User: How does this starting nanobody sit on its target, DNA polymerase subunit beta from Candidatus Desantisbacteria?

Target: MKDISIIKNENILEIVLEVAKKLENIFKNRLKNVILYGSYARGNYNKESDIDVMALVDISNEELSKYYGIVVDAIFDLEIEHGIIISVIKKNYQDYNKYLNILPFYKNVYNEGINIYGRN

Starting nanobody: EVQLQASGGGLVQAGGSLRLSCAASRSIDNLLYEGWYRQAPGKQRELVASITVFGNIIYPDSVKGRFAISRDNAENTVYLQMNSLKPEDTAVYYCNTRLFGRGRFWGQGTQVTVSS

Structure prediction before any mutation:
Amino acid sequence: MKDISIIKNENILEIVLEVAKKLENIFKNRLKNVILYGSYARGNYNKESDIDVMALVDISNEELSKYYGIVVDAIFDLEIEHGIIISVIKKNYQDYNKYLNILPFYKNVYNEGINIYGRN
Amino acid sequence: EVQLQASGGGLVQAGGSLRLSCAASRSIDNLLYEGWYRQAPGKQRELVASITVFGNIIYPDSVKGRFAISRDNAENTVYLQMNSLKPEDTAVYYCNTRLFGRGRFWGQGTQVTVSS
Repeated sequence: MKDISIIKNENILEIVLEVAKKLENIFKNRLKNVILYGSYARGNYNKESDIDVMALVDISNEELSKYYGIVVDAIFDLEIEHGIIISVIKKNYQDYNKYLNILPFYKNVYNEGINIYGRN
Repeated sequence: EVQLQASGGGLVQAGGSLRLSCAASRSIDNLLYEGWYRQAPGKQRELVASITVFGNIIYPDSVKGRFAISRDNAENTVYLQMNSLKPEDTAVYYCNTRLFGRGRFWGQGTQVTVSS
């Protein structure tokens, strides 16, 4: 997974750090990773592009559904502030690692993703 | 409002070392990242090191392996250790703090001059 130093646009860097901080405040020490992926991670975005973020959390996928509203509200504030759409996908940390080499989506996130928070 | 005080600049021989300090007037609650930038005469200001709120460290290739950024949270101070200095490192060095929703704060510059 790529290092955060690859992000050259300071505005994008600020936005992704703000997203990661909001997620850290919600999940605390159960937050394992925040990964930027998609066009912003590849560097081929335009003004119509969403910022795509995956949060890996030490919480079961069933329990993660209880966090939907608080995450949506926290991210919406950032979307309004910056005038950009931010898509956050939450996944169980163990499921991600279990299926990393099996599911094409997880493999793509690993290969192109930029780690914003947590161990790489 | 956060006040940033940069210090530690000076004149040094090529190959030498300097340590810059950037002291904040208070602890920073809404920190996103802190960094050191430099500007040589006739050039644009450029990043030389940064450290994020999560402890990630960023260096451009021009200083990687020679410069080290660190933070002392107890002292509200960010350091830049500069080793193996070259004449092209001669510049005014600025520290910068970026916060949630409050914009950016710059310290006063400190001159670093590296003689050949």

Reply: It lies along the target helix bearing Glu10, Leu13, Glu14, Leu17, Glu18, Ala20 and Lys21. The binder's Leu32 and Tyr33 in CDR1, with Thr52 and Phe54 in CDR2, surround target Leu17. In CDR3, Arg98 and Arg104 form salt bridges to the glutamates, and Phe100 rests farther along the helix. Framework Tyr37 hydrogen-bonds to target Glu10. Numbering is sequential along each chain, with no antibody scheme.

The structures and the effect of every mutation are inferred from predictions, not measured.

User: Binder Asn56, in CDR2, touches target Ile4. What happens with Asn56 to Gln?

Reply: The modelled interaction gets stronger, so this candidate becomes the parent, the design that further mutations build on. Gln56 keeps the Ile4 contact and hydrogen-bonds to the backbone of target Ile116, probably thanks to its extra carbon of reach. Elsewhere, binder Phe100 trades target Lys21 for Leu78.

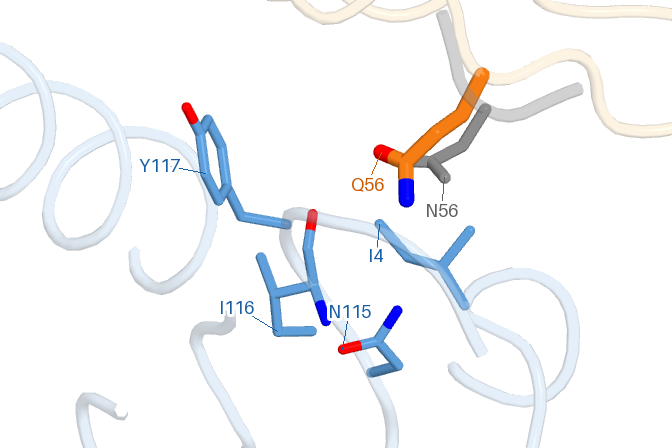
Asn56 to Gln near target Ile4 and Ile116, with the old side chain gray, the new one orange and target residues blue. Here and below, any dashes link polar atoms that lie close in one sampled model; a bond that most other predictions lack is treated as absent in the text.

User: Binder Phe54 nestles among target Leu17, Ala20, Lys21 and Tyr117. How about Phe54 to Tyr?

Reply: That comes out behind in the prediction, so Phe54 stays. Tyrosine gains a hydrogen bond to target Glu24 but loses Lys21. Accommodating the hydroxyl may shift the ring from a better position.

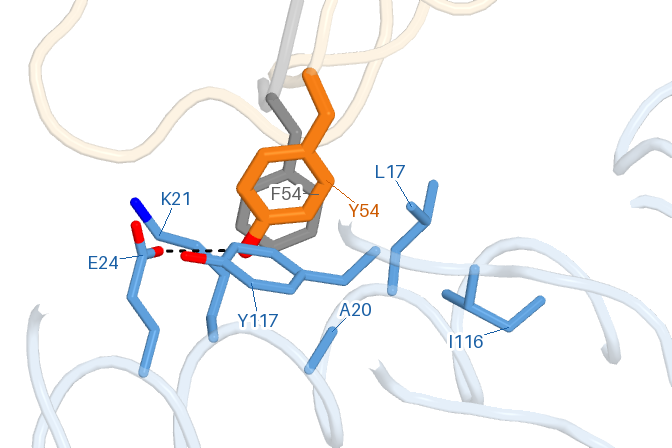
Phe54 to Tyr among target Leu17, Lys21, Glu24 and Tyr117.

User: What about Tyr33 to Asn together with Phe100 to Leu? Tyr33 touches target Leu13 and Leu17, and Phe100 meets Glu18, Lys22 and Leu78.

Reply: This candidate is expected to be a much weaker binder. It cannot be placed reliably on the target, so its contacts are unknown. Losing two rings plausibly removes too much packing, but their effects cannot be separated.

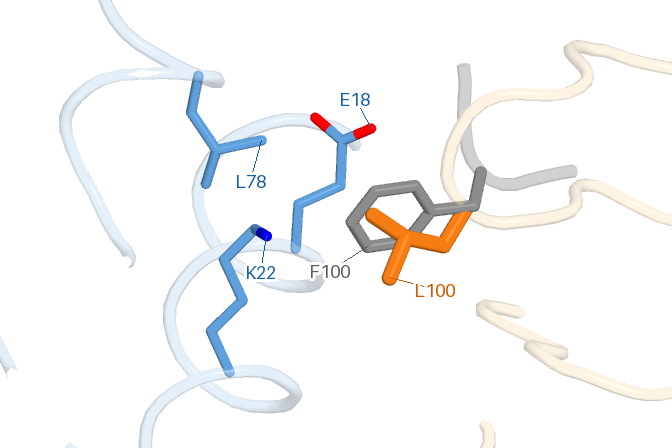
Phe100 to Leu beside target Glu18, Lys22 and Leu78.

User: Suppose Phe100 to Leu comes instead with Phe54 to His, changing the ring that lies against target Leu17 and Tyr117?

Reply: The modelled interaction gets far weaker, with no dependable placement. Histidine is smaller and more polar, which may suit that largely hydrophobic patch poorly, though the leucine could also be responsible.

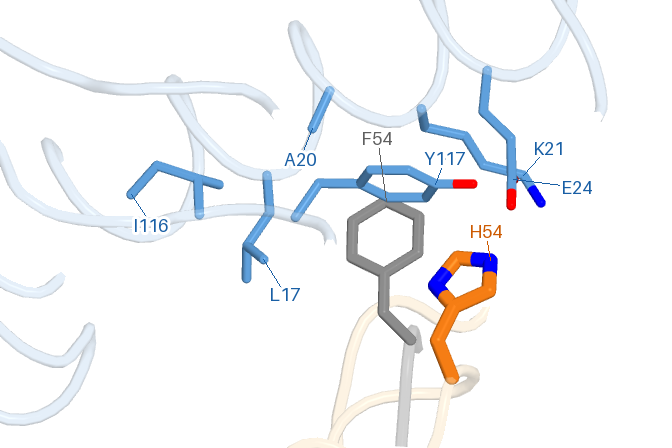
Phe54 to His, overlaid on the parent's pose, near target Leu17, Ala20 and Tyr117.

User: And Tyr33 to Ile alone, where the binder meets target Leu13 and Leu17?

Reply: It falls far behind in the prediction, and the parent stands. How it would sit is uncertain. Isoleucine is hydrophobic too, so this parent may depend on tyrosine's size or shape.

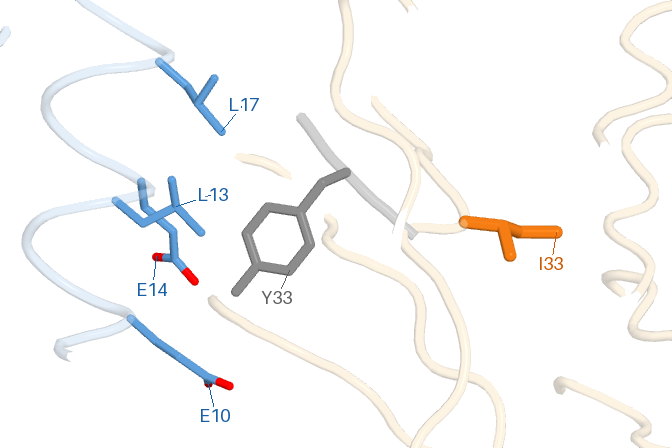
Tyr33 to Ile, overlaid on the parent's pose, near target Leu13, Glu14 and Leu17.

User: Binder Thr52 and Phe54 both touch target Leu17. What do Thr52 to Asn and Phe54 to Leu do together?

Reply: A much weaker binder is expected, again without a trustworthy pose. Removing threonine's methyl group and the aromatic ring may strip the cover from Leu17, but neither mutation is isolated.

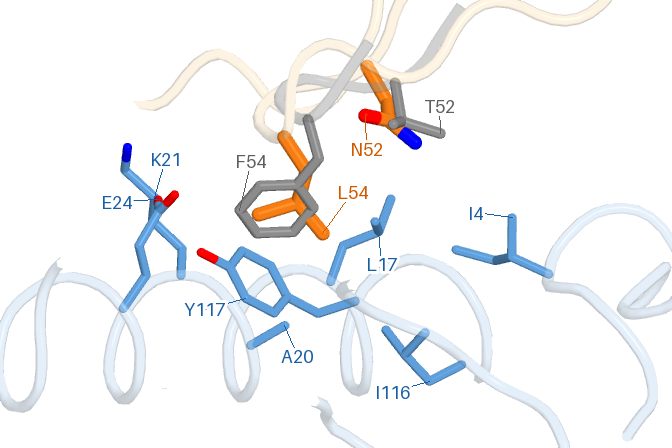
Thr52 to Asn and Phe54 to Leu near target Ile4, Leu17 and Tyr117.

User: Val53 in CDR2 has no consistent contact, while Arg98 pairs with target Glu10 and Glu14. What about Val53 to Leu with Arg98 to Lys?

Reply: The pair comes out ahead in the prediction, and both join Gln56 in the parent. Leu53 reaches target Leu17 and Lys21, while Lys98 leans on Glu14 without either salt bridge. Binder Tyr33 leaves Leu17 and hydrogen-bonds to Glu14, and Phe100 loses Leu78. The added hydrophobic packing may outweigh the lost charge pairs, although the credit cannot be divided.

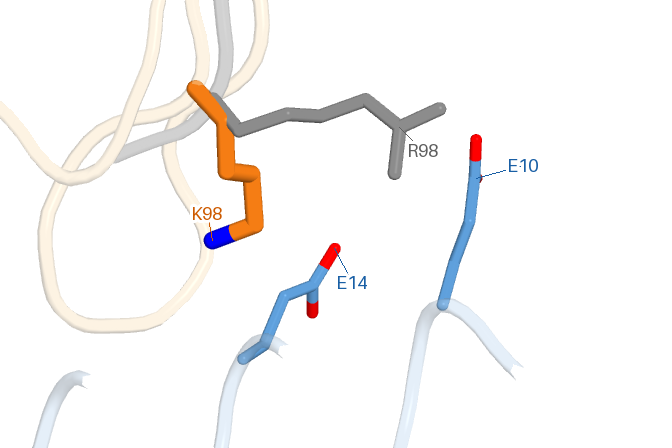
Arg98 to Lys beside target Glu10 and Glu14.

User: Binder Arg104 forms a salt bridge with target Glu14. How does Arg104 to Thr fare?

Reply: The modelled interaction gets weaker. Threonine, short and neutral, makes no lasting contact. Binder Lys98 takes up a bridge to Glu14, but Tyr33 and Gly101 lose their hydrogen bonds to the target, so the exchange apparently does not compensate.

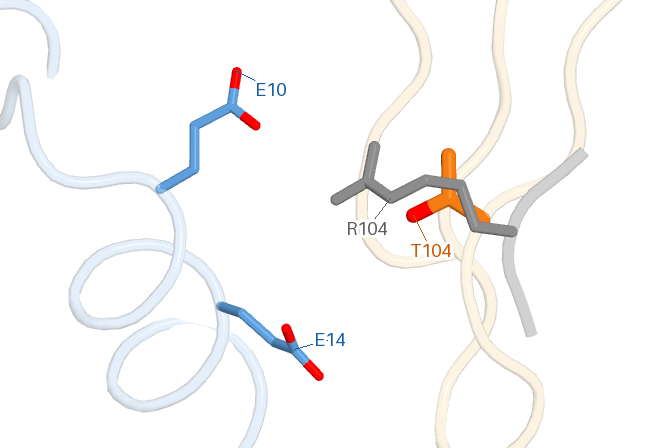
Arg104 to Thr beside target Glu10 and Glu14.

User: Leu53 lies on target Leu17 and Lys21, and Phe100 now on Glu18, Lys21 and Lys22. What about Leu53 to Gln plus Phe100 to His?

Reply: The prediction puts this far behind the parent. Gln53 keeps Lys21 and hydrogen-bonds to the Leu17 backbone, while His100 loses Lys22. A polar bond seems a poor trade for hydrophobic packing at two positions.

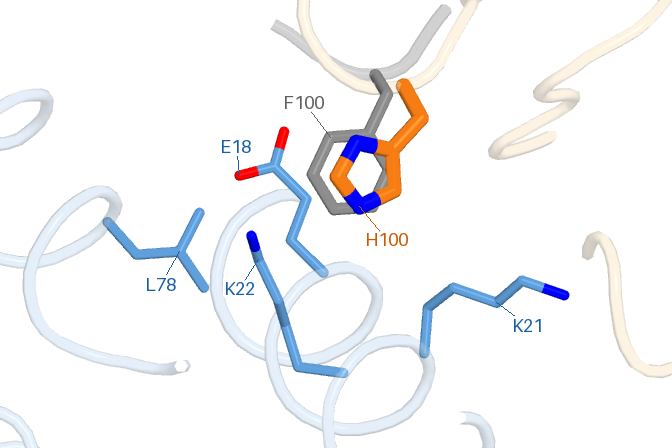
Phe100 to His near target Glu18, Lys21 and Lys22.

User: What if Leu53 to Ile changes only the shape against target Leu17 and Lys21?

Reply: That is expected to be a weaker binder. Ile53 touches Lys21 but misses Leu17, suggesting that leucine, which branches farther from the backbone, spans the two better.

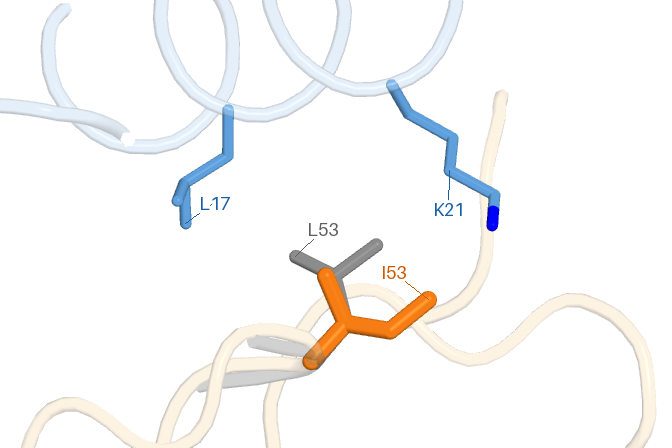
Leu53 to Ile beside target Leu17 and Lys21.

User: And Phe100 to His by itself, at the contact with target Glu18, Lys21 and Lys22?

Reply: The modelled interaction weakens. Histidine again loses Lys22, and probably covers the carbon stems of these charged residues less well. The drop is smaller than with Gln53 included, implying that the glutamine adds its own cost.

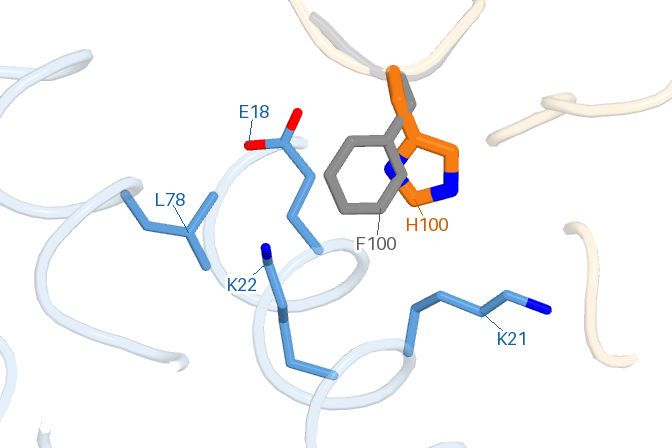
Phe100 to His with target Glu18, Lys21, Lys22 and Leu78.

User: Ile58 in CDR2 touches target Ile4 and Ser5, and the backbone of Gly101 in CDR3 hydrogen-bonds to Glu18. What about Ile58 to Trp with Gly101 to Asn?

Reply: This candidate comes out far behind in the prediction, and no reliable arrangement emerges. Tryptophan may be too bulky, or asparagine may disfavor a loop shape that glycine allows. Without contacts, the cause stays open.

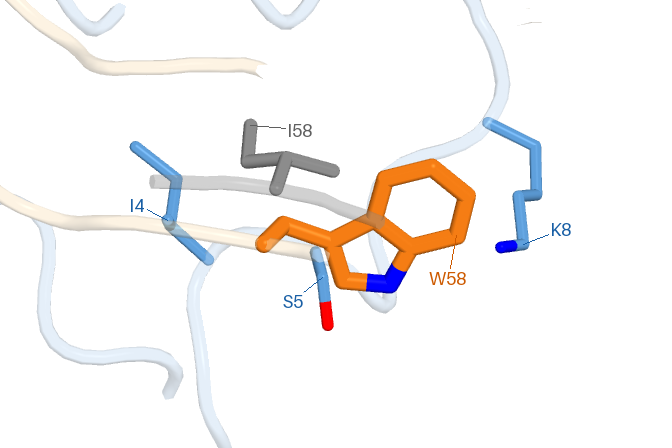
Ile58 to Trp near target Ile4, Ser5 and Lys8.

User: What does Phe100 to Lys do where the ring meets target Glu18, Lys21 and Lys22?

Reply: It makes the modelled interaction much weaker. Lys100 forms a salt bridge with Glu18 but loses both target lysines, which may repel it, and binder Gly101 loses its hydrogen bond. Even new bridges from binder Lys98 to Glu14 and Arg104 to Glu10 do not make up the difference.

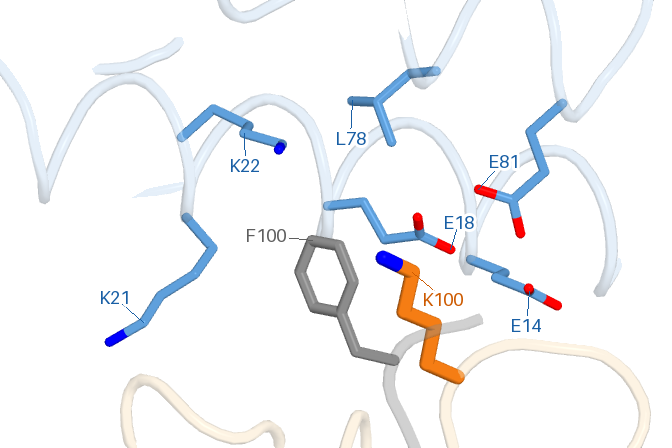
Phe100 to Lys near target Glu18, Lys21 and Lys22.

User: In this parent, Tyr33 rests against target Glu14 and hydrogen-bonds to it. How about Tyr33 to Gln?

Reply: Weaker binding is expected. Gln33 only grazes target Leu13 and Glu14, while binder Phe54 loses Lys21 and Gly101 loses its bond to Glu18. A flexible polar chain may support the neighboring loops poorly.

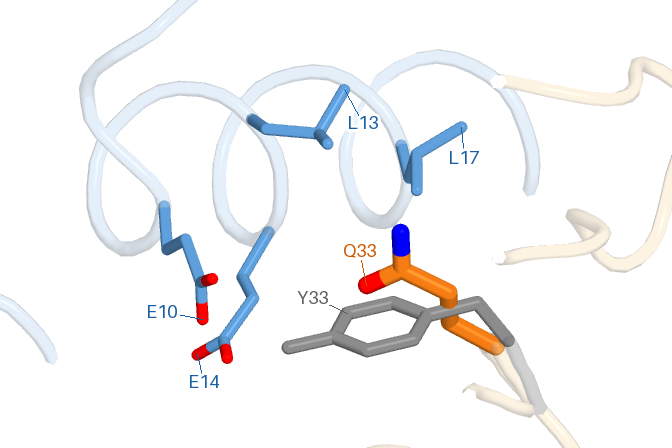
Tyr33 to Gln near target Leu13, Glu14 and Leu17.

User: And Ile58 to Thr, where the binder touches target Ile4 and Ser5?

Reply: It comes out behind in the prediction. Thr58 keeps Ser5 but lets go of Ile4, likely because it offers less hydrocarbon to that nonpolar side chain.

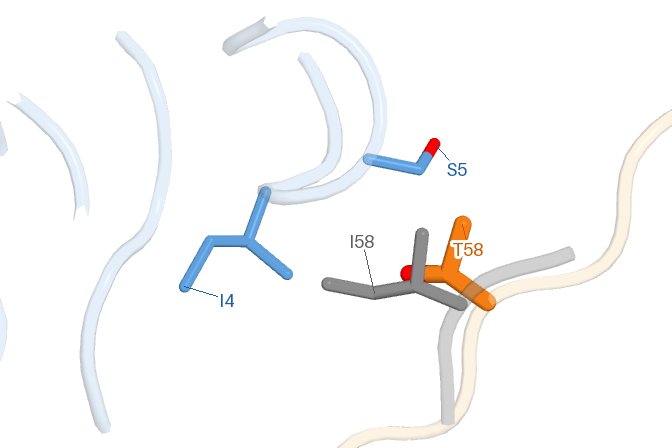
Ile58 to Thr beside target Ile4 and Ser5.

User: Arg102 in CDR3 just brushes target Glu81. What happens with Arg102 to Asn?

Reply: The modelled interaction is essentially unchanged, and the parent keeps arginine. Asn102 makes similarly faint contact with Glu81, so the charge at this edge seems to contribute little.

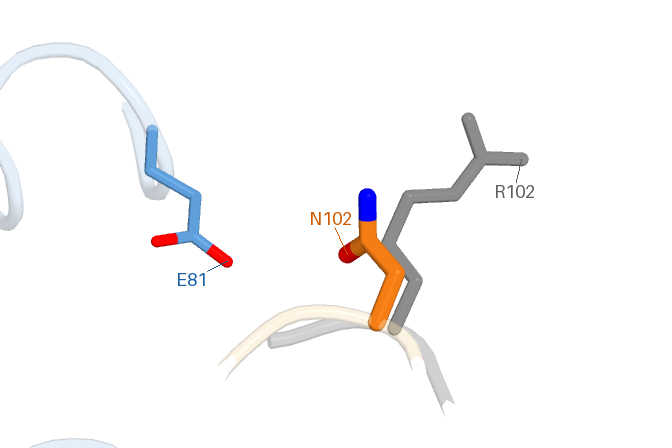
Arg102 to Asn beside target Glu81.

User: How does Phe100 to Asn fare in place of the ring on target Glu18, Lys21 and Lys22?

Reply: This candidate is expected to be a weaker binder. Asn100 hardly reaches Glu18 and misses both lysines, and binder Tyr33 loses its hydrogen bond to Glu14. As with histidine and lysine, the broad nonpolar face is probably what is missing.

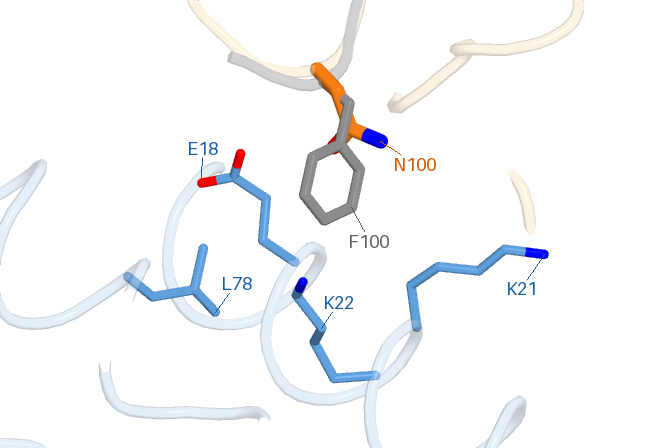
Phe100 to Asn near target Glu18, Lys21 and Lys22.

User: What about Tyr33 to Ser, at the binder's contact with target Glu14?

Reply: The prediction places it behind the parent. Serine appears too short to hold any contact. As with glutamine, binder Phe54 loses target Lys21 and Gly101 loses its bond to Glu18.

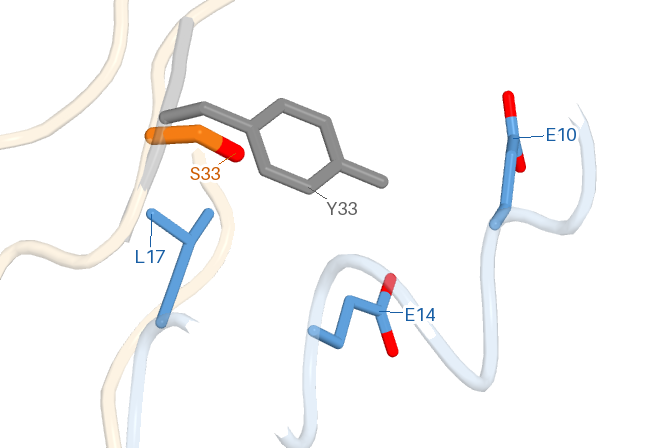
Tyr33 to Ser near target Glu10, Glu14 and Leu17.

User: And Tyr33 to Ile on the current parent, where the tyrosine hydrogen-bonds to target Glu14?

Reply: The modelled interaction gets stronger, and this candidate becomes the parent. Ile33 gives up Glu14 and settles against target Leu17, a hydrophobic contact that neither glutamine nor serine makes. The same mutation falls far behind alongside Val53 and Arg98, so its effect depends on one or both of those positions. Perhaps Leu53 secures the cluster around Leu17 enough for a smaller side chain to join it.

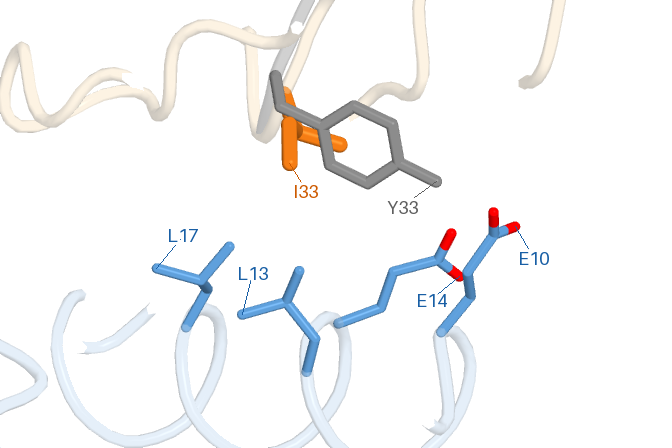
Tyr33 to Ile near target Leu13, Glu14 and Leu17.

User: Which design is best overall?

Reply: That one, carrying Tyr33 to Ile, Val53 to Leu, Asn56 to Gln and Arg98 to Lys. It is expected to be a much stronger binder than the starting design, and its interface is predicted with confidence.

Final nanobody: EVQLQASGGGLVQAGGSLRLSCAASRSIDNLLIEGWYRQAPGKQRELVASITLFGQIIYPDSVKGRFAISRDNAENTVYLQMNSLKPEDTAVYYCNTKLFGRGRFWGQGTQVTVSS

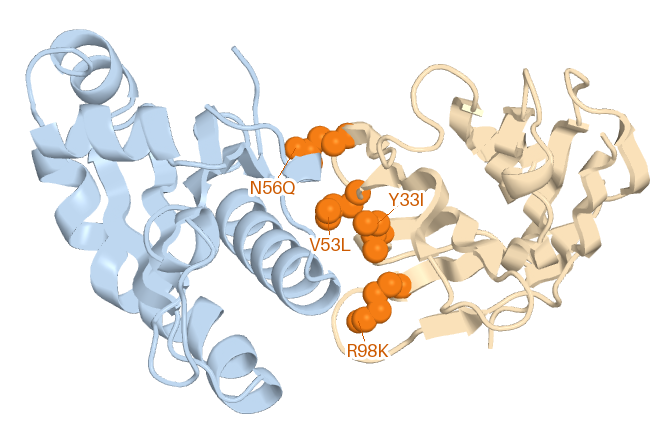
The final complex, with the target pale blue, the binder pale orange and the mutated side chains as orange spheres.

User: So what does this target want from a binder?

Reply: The predictions favor a closely fitted, mostly hydrophobic cluster around target Leu17, built from binder Leu32, Ile33, Thr52, Leu53 and Phe54. Shape matters: leucine is preferred to isoleucine at 53, phenylalanine to tyrosine at 54, and isoleucine at 33 is favored only in the parent with Leu53 and Lys98. On either side, they favor Phe100 across target Glu18, Lys21 and Lys22, and Ile58 against target Ile4.

Polar contacts surround this core. Binder Gln56 reaches the Ile116 backbone, Arg104 pairs with Glu14, Tyr37 bonds to Glu10, and the Gly101 backbone bonds to Glu18. Leu32 and Tyr37 are never varied, and Thr52, Lys98 and Gly101 are never examined alone, so the preferences there are less certain. Position 102 tolerates losing its charge.

The predictions disfavor polar replacements at binder positions 33, 53, 54, 58 and 100, and a short neutral residue at 104. In these candidates, a hydrogen bond or salt bridge gained at the expense of nonpolar packing generally leaves the modelled interaction weaker.